The target is the FeS cluster biogenesis domain-containing protein from Bacillaceae.

Target sequence: MTIKIDQNAFKWFEQEFDTPKPFHIRLYPQYAGFGDKNKGYSLAFSLEAPAIAAEQQEIDGITFFVESNDTWFFDETDVELKLSDISGELFANYIEHN

Starting nanobody, numbered sequentially along the chain: EVQLVESGGGVVQPGGSLRLSCAASGFTFNIGTMYWYRQAAGIERELIASISYSGLMIYVDSVKGRFTISRDNSENTMYLQMNSLRAEDTGLYYCARRVVDDDGDEDDPLSFKNYWGQGTLVTVSS

Backbone model:
Amino acid sequence: MTIKIDQNAFKWFEQEFDTPKPFHIRLYPQYAGFGDKNKGYSLAFSLEAPAIAAEQQEIDGITFFVESNDTWFFDETDVELKLSDISGELFANYIEHN
Amino acid sequence: EVQLVESGGGVVQPGGSLRLSCAASGFTFNIGTMYWYRQAAGIERELIASISYSGLMIYVDSVKGRFTISRDNSENTMYLQMNSLRAEDTGLYYCARRVVDDDGDEDDPLSFKNYWGQGTLVTVSS
Repeated sequence: MTIKIDQNAFKWFEQEFDTPKPFHIRLYPQYAGFGDKNKGYSLAFSLEAPAIAAEQQEIDGITFFVESNDTWFFDETDVELKLSDISGELFANYIEHN
Repeated sequence: EVQLVESGGGVVQPGGSLRLSCAASGFTFNIGTMYWYRQAAGIERELIASISYSGLMIYVDSVKGRFTISRDNSENTMYLQMNSLRAEDTGLYYCARRVVDDDGDEDDPLSFKNYWGQGTLVTVSS
């Protein structure tokens, strides 16, 4: 799996976390009671350093990563983070591998 | 007009739990991402958690694992379940709705404006 961050989504994260670069953002599954990928689970984000990262993507001083224990949520998909031009809301696309 | 009303605050001992609610009303086309902020005395408001309409969540490190944000889109209500409360969690808790500020001539084409509730007080004391 890979992590793709659209330019506008990246800017959203820069504004959302008011902390000096460099910093790390963990992507992890969290039960929300609804979601697109797995029943009840959705994607959560937190500032924290990697312990045992399975995947990471660094852009302009920010590292987005997934811990080895969380790869089950992504399975055989890539994740693309985007920002809606209409609502300004962050969202995730999960792109299946063929 | 968007109105945000927080509730559920109170006095609780360290290690205790509270559940906050934020009811949104007024202009309701896709409420979008909802936020919880808190403000301790003498400190600026700080983001603690957020949840998008589709369920994407953000937590700051200080609350991760202790607080759980959730929402019920059919009720236009957001919740914050707070467990393992500590004295440093004391403060005024605000919900917020962030919207895109339509100002296309800035350096950042995506700028945001916040709408705030009045806040609900949480006191963690022995």

All structures and binding outcomes described here are computed predictions rather than measurements.

Step 1 changes the nanobody from S to R at position 52, in CDR2, and from F to H at position 112, in CDR3. Predicted affinity decreases sharply. In the starting design, S52 rests against target E89, and F112 lies against target W12 and G88. The variant cannot be placed reliably on the target. Crowding by arginine or the greater polarity of histidine could be responsible, but the pair does not separate these effects. The starting design remains the parent.

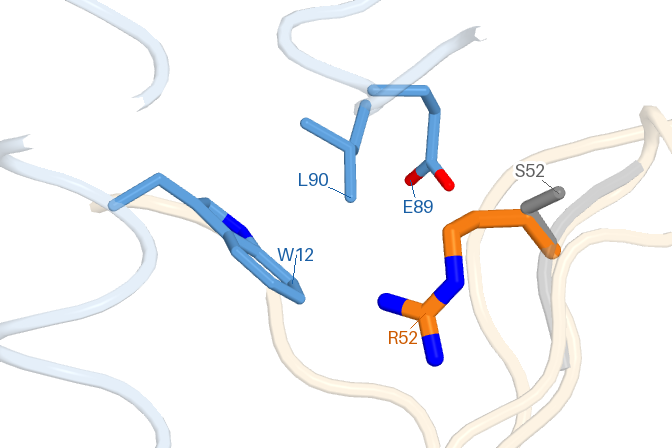
S to R at position 52, with the old side chain in gray, the new one in orange and target W12, E89 and L90 in blue. Only one of the repeated predictions is pictured each time, with dashes for its possible hydrogen bonds; the text follows the consensus of the predictions, so the two can differ.

Step 2 combines S to G at position 54, in CDR2, with F to Y at position 112. This pair is predicted to boost binding. Tyrosine keeps the ring contacts with target W12 and G88, and its hydroxyl allows a new hydrogen bond to the G88 backbone. Residue 54 only grazes the target, before and after. Elsewhere, binder Y59 gains a hydrogen bond to target Q30, while binder P109 and L110 meet target L83 and K11, respectively. Tyrosine offers a plausible explanation, though this step alone cannot assign credit. Both mutations pass into the new parent.

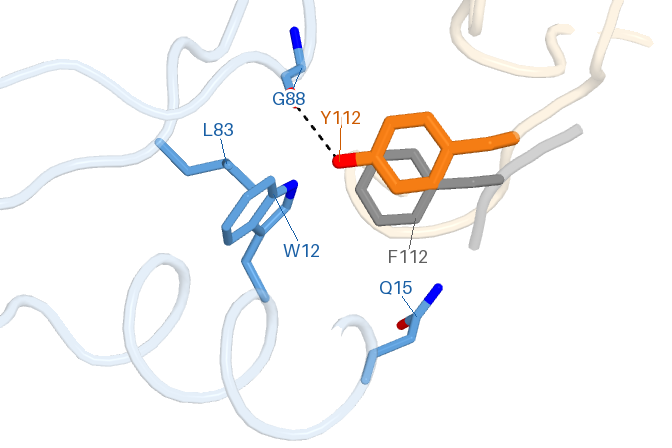
F to Y at position 112, beside target W12, Q15, L83 and G88.

Step 3, T to R at position 33 in CDR1, is predicted to diminish binding. Threonine hydrogen-bonds to target E89 through both its backbone and its side chain. Arginine retains the backbone bond and reaches target W12, but loses the side-chain bond. A short hydroxyl-bearing residue seems to suit this glutamate better than a long, positive one, and T33 is kept.

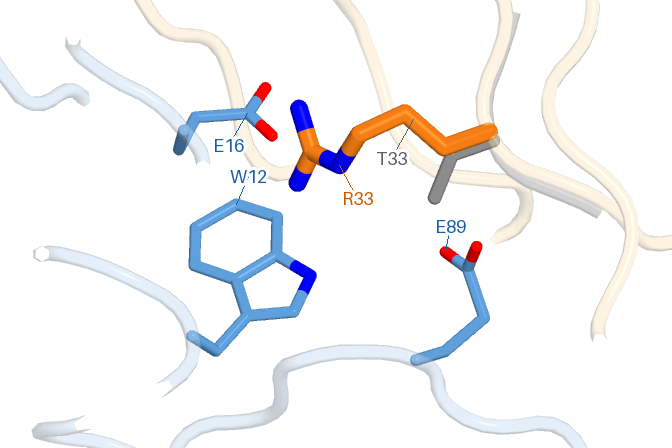
T to R at position 33, with target W12, E16 and E89.

In step 4, the mutation is M to Q at position 57, in CDR2, and the variant is predicted to bind far worse. Methionine lies across target Q30, S42 and A44 while its backbone pairs with that of target L43 and F45. Glutamine preserves the pairing but loses the S42 contact. The bond from binder Y59 to target Q30 also disappears, as does the contact of binder P109 with target L83. Since the two side chains are similar in length, the likely difficulty is a polar amide where a nonpolar group fits. The parent is unchanged.

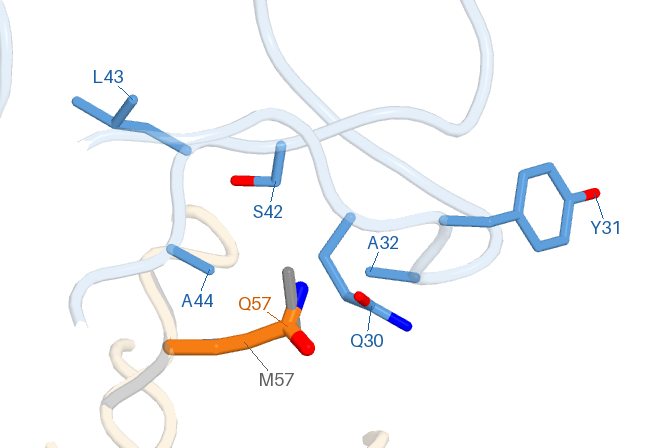
M to Q at position 57, among target Q30, A32, S42, L43 and A44.

Step 5 pairs Y to R at position 59, in CDR2, with Y to L at position 112. Together they are predicted to be severely damaging. The parent's Y59 touches and hydrogen-bonds to target Q30 and pairs with the backbone of target F45, while its Y112 engages target W12 and G88. No dependable complex emerges for the variant. Losing either aromatic ring could matter, and neither mutation is kept.

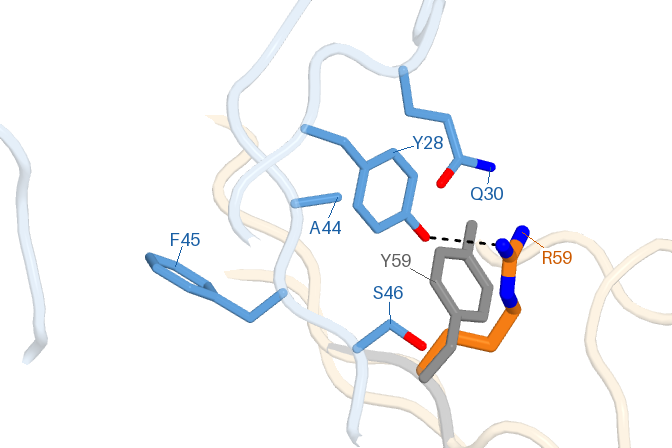
Y to R at position 59, near target Y28, Q30, F45 and S46.

Step 6 introduces R to L at position 98, in CDR3, and predicted affinity decreases greatly. Arginine forms a salt bridge with target E16, which the shorter, uncharged leucine cannot reproduce. The variant's binding geometry is uncertain, but the result suggests that this charge pair is an important anchor. R98 stays.

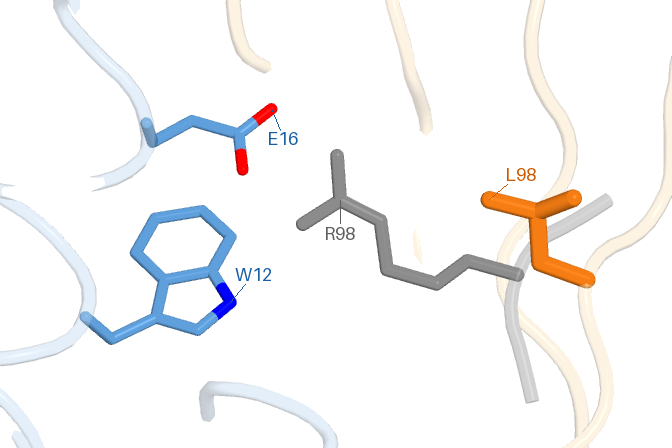
R to L at position 98, beside target W12 and E16.

Step 7 makes the mutation M to H at position 57, which is predicted to diminish binding strongly. The model gives no trustworthy position for histidine to compare with methionine's fit against target Q30, S42 and A44. A rigid, polar ring may be unable to follow the surface of the target strands as a flexible chain does. The parent keeps methionine.

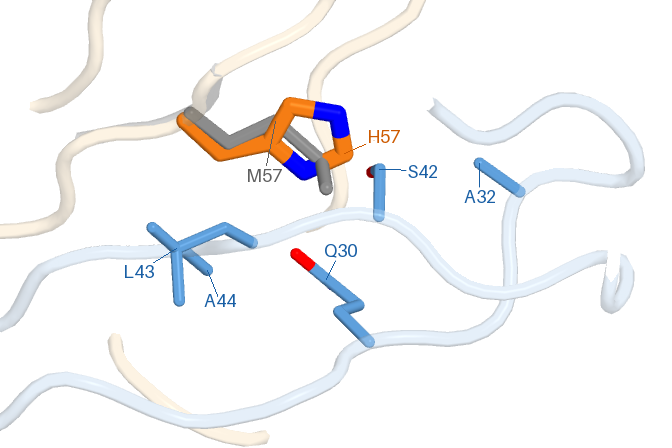
M to H at position 57, with target Q30, A32, S42, L43 and A44.

Step 8 joins I to W at position 58, in CDR2, with Y to N at position 112. The resulting nanobody is predicted to bind much worse. In the parent, I58 sits against an aromatic cluster of target W12, F17 and F45, and binder Y112 also touches W12. The new contacts cannot be assigned with confidence. Tryptophan may overfill the cluster, asparagine may be too small and polar to replace a ring, or both. The pair is discarded.

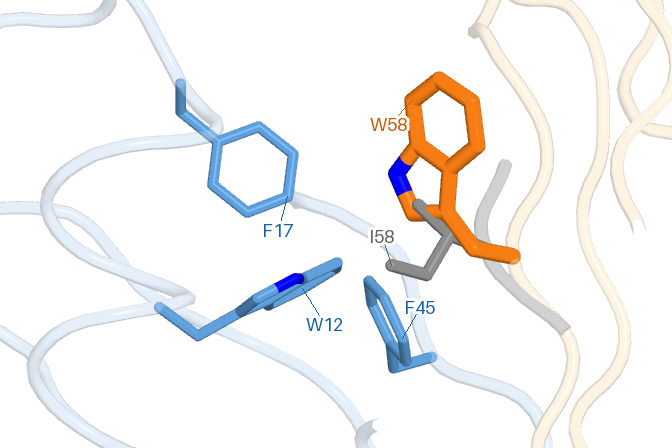
I to W at position 58, alongside target W12, F17 and F45.

In step 9, M to Y at position 57 is predicted to be highly damaging. Methionine's contacts with target Q30, S42 and A44 give way to a complex with no well-defined arrangement. Taken with glutamine and histidine, tyrosine suggests that this site prefers a slender, nonpolar side chain to a polar or ring-shaped one. M57 is again retained.

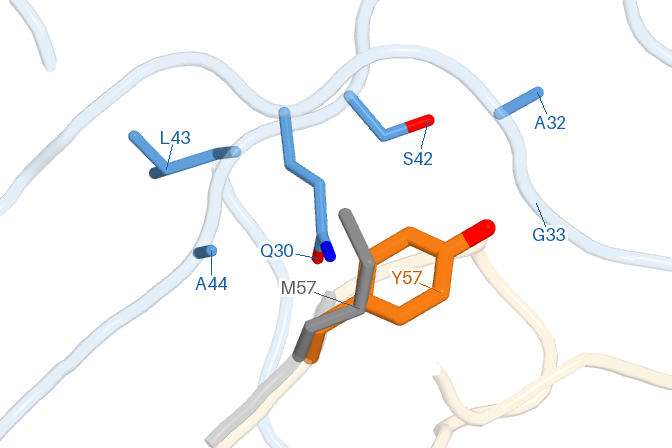
M to Y at position 57, near target Q30, A32, G33, S42 and A44.

Step 10 applies G to S at position 54, restoring the starting residue, and predicted affinity increases. Both residues brush target F34, G35 and S42, and serine also comes near target L90 and F91. Binder I58 gains contact with target E16, although binder Y59 loses its bond to target Q30 and binder P109 leaves target L83. These small shifts do not clearly explain the gain; serine may simply make the loop less flexible. This variant becomes the parent. It differs from the start only by F to Y at position 112, which isolates that mutation as favorable in the predictions.

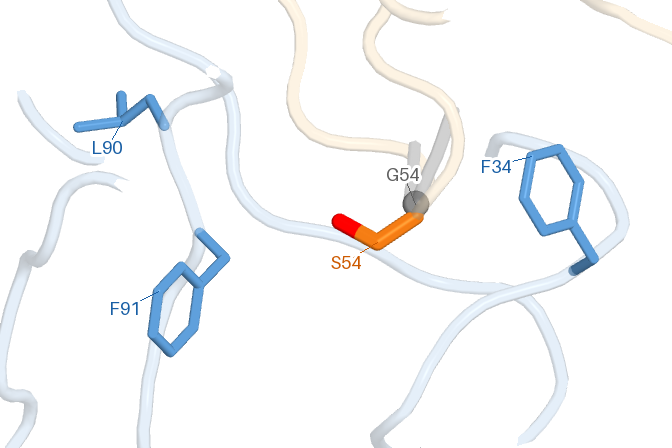
G to S at position 54, with target F34, L90 and F91.

Step 11 alters neighbors in CDR2, with L to F at position 56 and M to Y at position 57. A large decrease in predicted affinity follows. The parent's L56 nestles among target L43, F45, L90, F91 and A92, while its M57 covers target Q30, A32, S42 and A44. The variant has no reliable modelled fit. Tyrosine at 57 was already strongly unfavorable alone, so little can be concluded about phenylalanine at 56. Neither is carried forward.

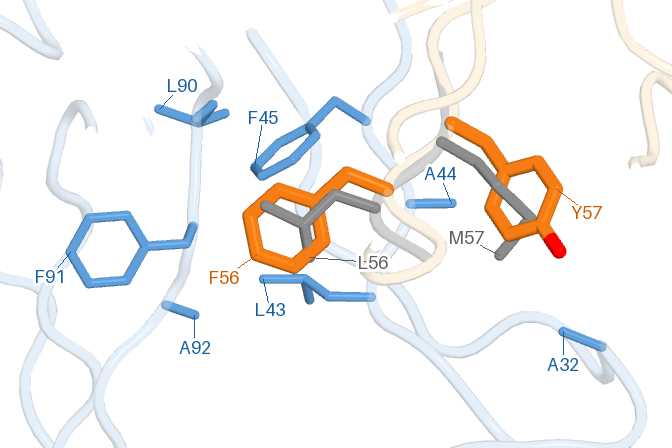
L to F at position 56 and M to Y at position 57, among target A32, L43, A44, F45, L90, F91 and A92.

With step 12, S to N at position 52, the nanobody is predicted to bind worse. Serine makes only glancing contact with target E89 and L90 in this parent, whereas asparagine forms a hydrogen bond to the L90 backbone. The contacts therefore do not account for the loss. Perhaps fitting the larger amide and stripping away its water costs more than the bond returns. S52 stays.

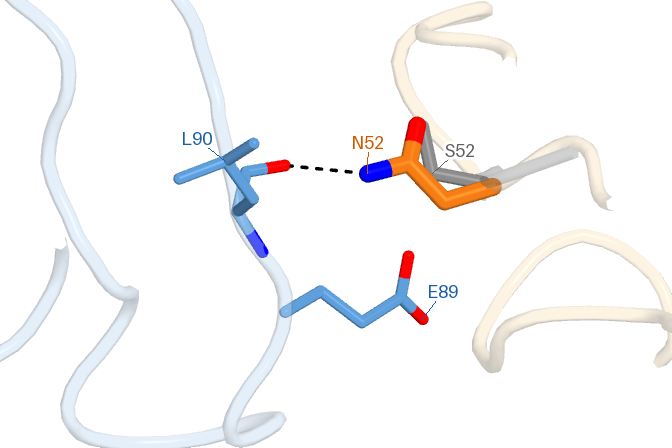
S to N at position 52, beside target E89 and L90.

Step 13 combines L to I at position 56 with I to L at position 58. The exchange is predicted to be tolerated, leaving binding about the same. Isoleucine at 56 keeps target F45, L90 and F91 but loses L43 and A92. Leucine at 58 keeps target W12, E16 and F17 but loses F45. Binder Y59 regains its bond to target Q30 and binder D61 meets target L47, while binder Y35 and K64 part from target E16 and Y28, respectively. The mutations could each be neutral or could offset one another. The parent is not replaced.

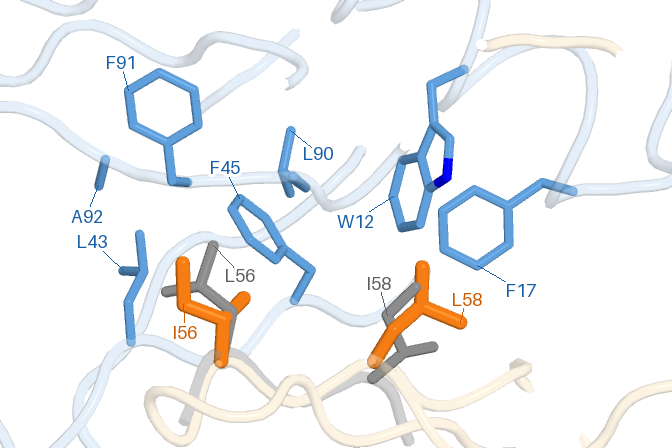
L to I at position 56 and I to L at position 58, with target W12, F17, L43, F45, L90, F91 and A92.

Step 14 repeats T to R at position 33, now in the parent carrying S54. Predicted affinity decreases steeply. Arginine touches target W12 and this time forms a salt bridge with target E89, but threonine's side-chain hydrogen bond is gone, as is the backbone bond from binder Y53 to E89. Binder L56 and I58 also lose target L43 and E16, respectively, though other contacts form elsewhere. The charge pair apparently cannot make up for the disturbed local fit, and threonine remains.

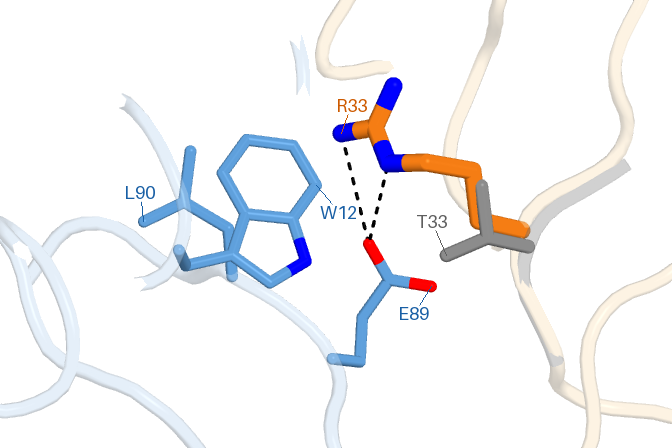
T to R at position 33, near target W12, E89 and L90.

Step 15 brings together Y to H at position 35, in CDR1, and Y to R at position 53, in CDR2. They are predicted to diminish binding greatly. In the parent, Y35 touches and hydrogen-bonds to target E16, and the backbone of Y53 bonds to target E89. The variant's placement is too uncertain to interpret. Histidine might fall short of E16, or arginine might unsettle CDR2, but neither effect is isolated. Both tyrosines are kept.

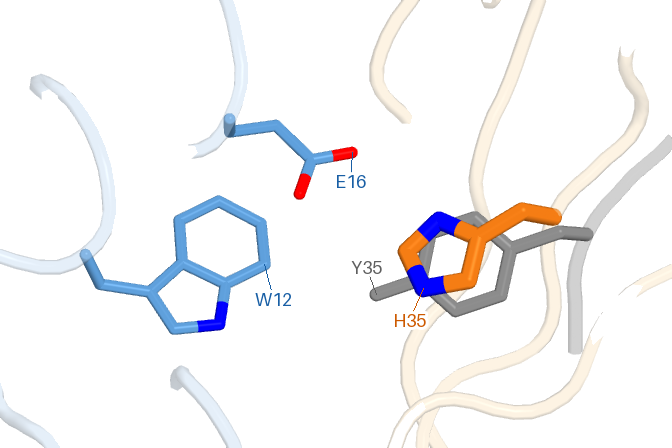
Y to H at position 35, with target W12 and E16.

Step 16, S to A at position 52, is predicted to be damaging. Alanine skims target E89 and L90 just as serine does, and binder V100 gains contact with target S87, so the contacts offer no clear cause. With both alanine and asparagine disfavored, the position may need small size and polarity together. The parent retains serine.

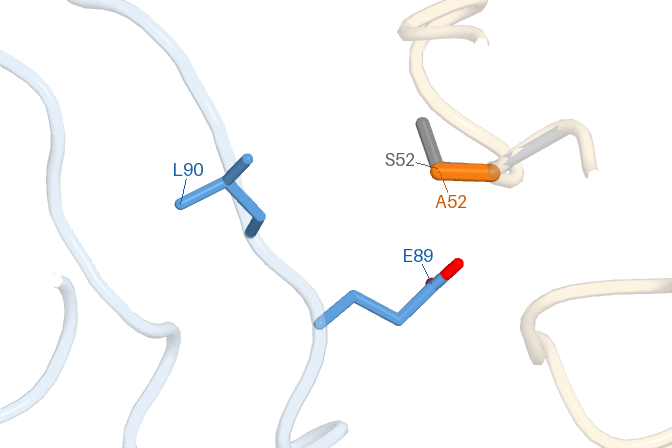
S to A at position 52, alongside target E89 and L90.

Step 17 makes the mutation Y to R at position 59 on its own, and the variant is predicted to bind far worse. Tyrosine leans on target Q30 while its backbone pairs with target F45; with arginine, no convincing complex is found. Arginine could in principle make the same backbone bond, so the ring probably helps seat this segment. This mutation alone could account for the loss in step 5, and it is not kept.

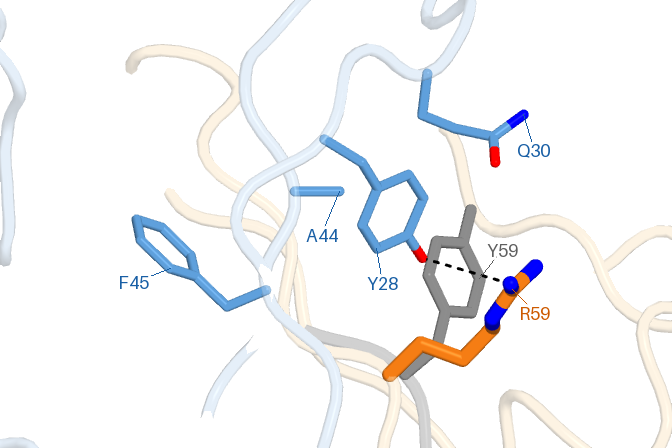
Y to R at position 59, beside target Y28, Q30, A44 and F45.

In step 18, I to L at position 58 alone is predicted to be advantageous. Leucine maintains contact with target W12, E16 and F17 and gives up F45. Binder S52 settles against target E89 and binder Y59 bonds to target Q30, while binder Y35 leaves target E16 and binder K64 fits less closely against target E48. Moving the side-chain branch away from the backbone may let CDR2 sit more comfortably, although the mixed contact changes leave this uncertain. The mutation is kept. By comparison, isoleucine at 56 probably cancels this benefit in step 13.

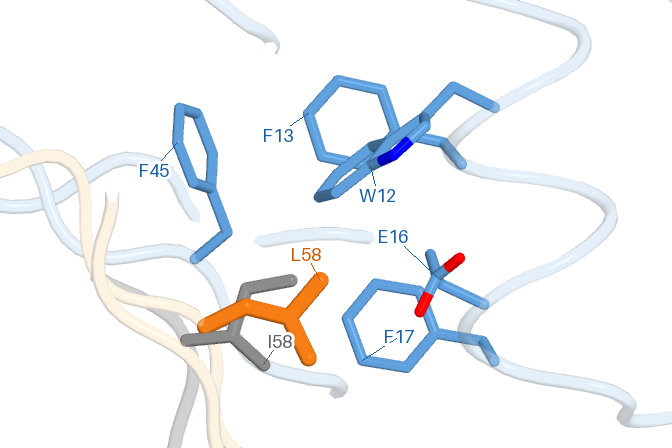
I to L at position 58, among target W12, F13, E16, F17 and F45.

The best design of the series comes from step 18. It carries I to L at position 58 and F to Y at position 112, has a confidently modelled interface, and is predicted to bind far better than the starting nanobody.

Final sequence: EVQLVESGGGVVQPGGSLRLSCAASGFTFNIGTMYWYRQAAGIERELIASISYSGLMLYVDSVKGRFTISRDNSENTMYLQMNSLRAEDTGLYYCARRVVDDDGDEDDPLSYKNYWGQGTLVTVSS

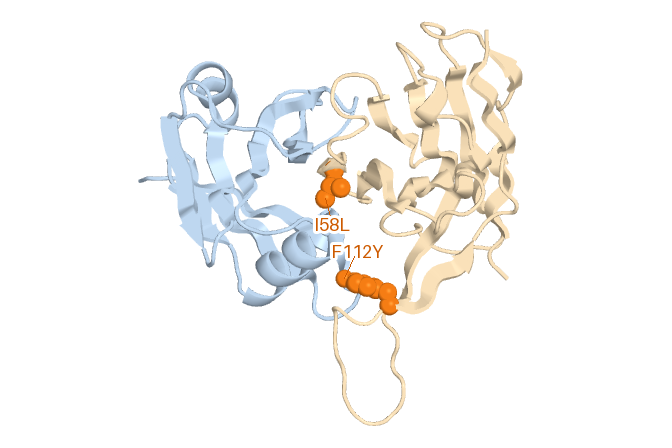
The whole final complex, with the target in pale blue, the binder in pale orange and the side chains that differ from the start as orange spheres.

Against this target, the predictions favor a CDR2 whose backbone, at positions 57 and 59, pairs with the target strand containing L43 and F45. The side chains along this segment need particular shapes: leucine at 56 for the hydrophobic patch around target L90 and F91, flexible methionine at 57 over target S42 and A44, leucine at 58 against target W12 and F17, and tyrosine at 59 beside target Q30.

Around that core, they favor tyrosine at binder position 112, which combines a ring against target W12 with a hydrogen bond to the backbone of target G88. The target's glutamates call for different partners. E16 is well matched by a salt bridge from binder R98, whereas E89 is best served by the small hydroxyl-bearing T33 and S52 and the backbone of Y53 in the binder.

The changes to avoid, according to the predictions, are polar or aromatic replacements at binder position 57, arginine at 33 or 59, alanine or asparagine at 52, and loss of the positive side chain at 98. An extra hydrogen bond or salt bridge does not by itself raise predicted affinity, and the favored mutations are conservative ones that preserve the surrounding fit.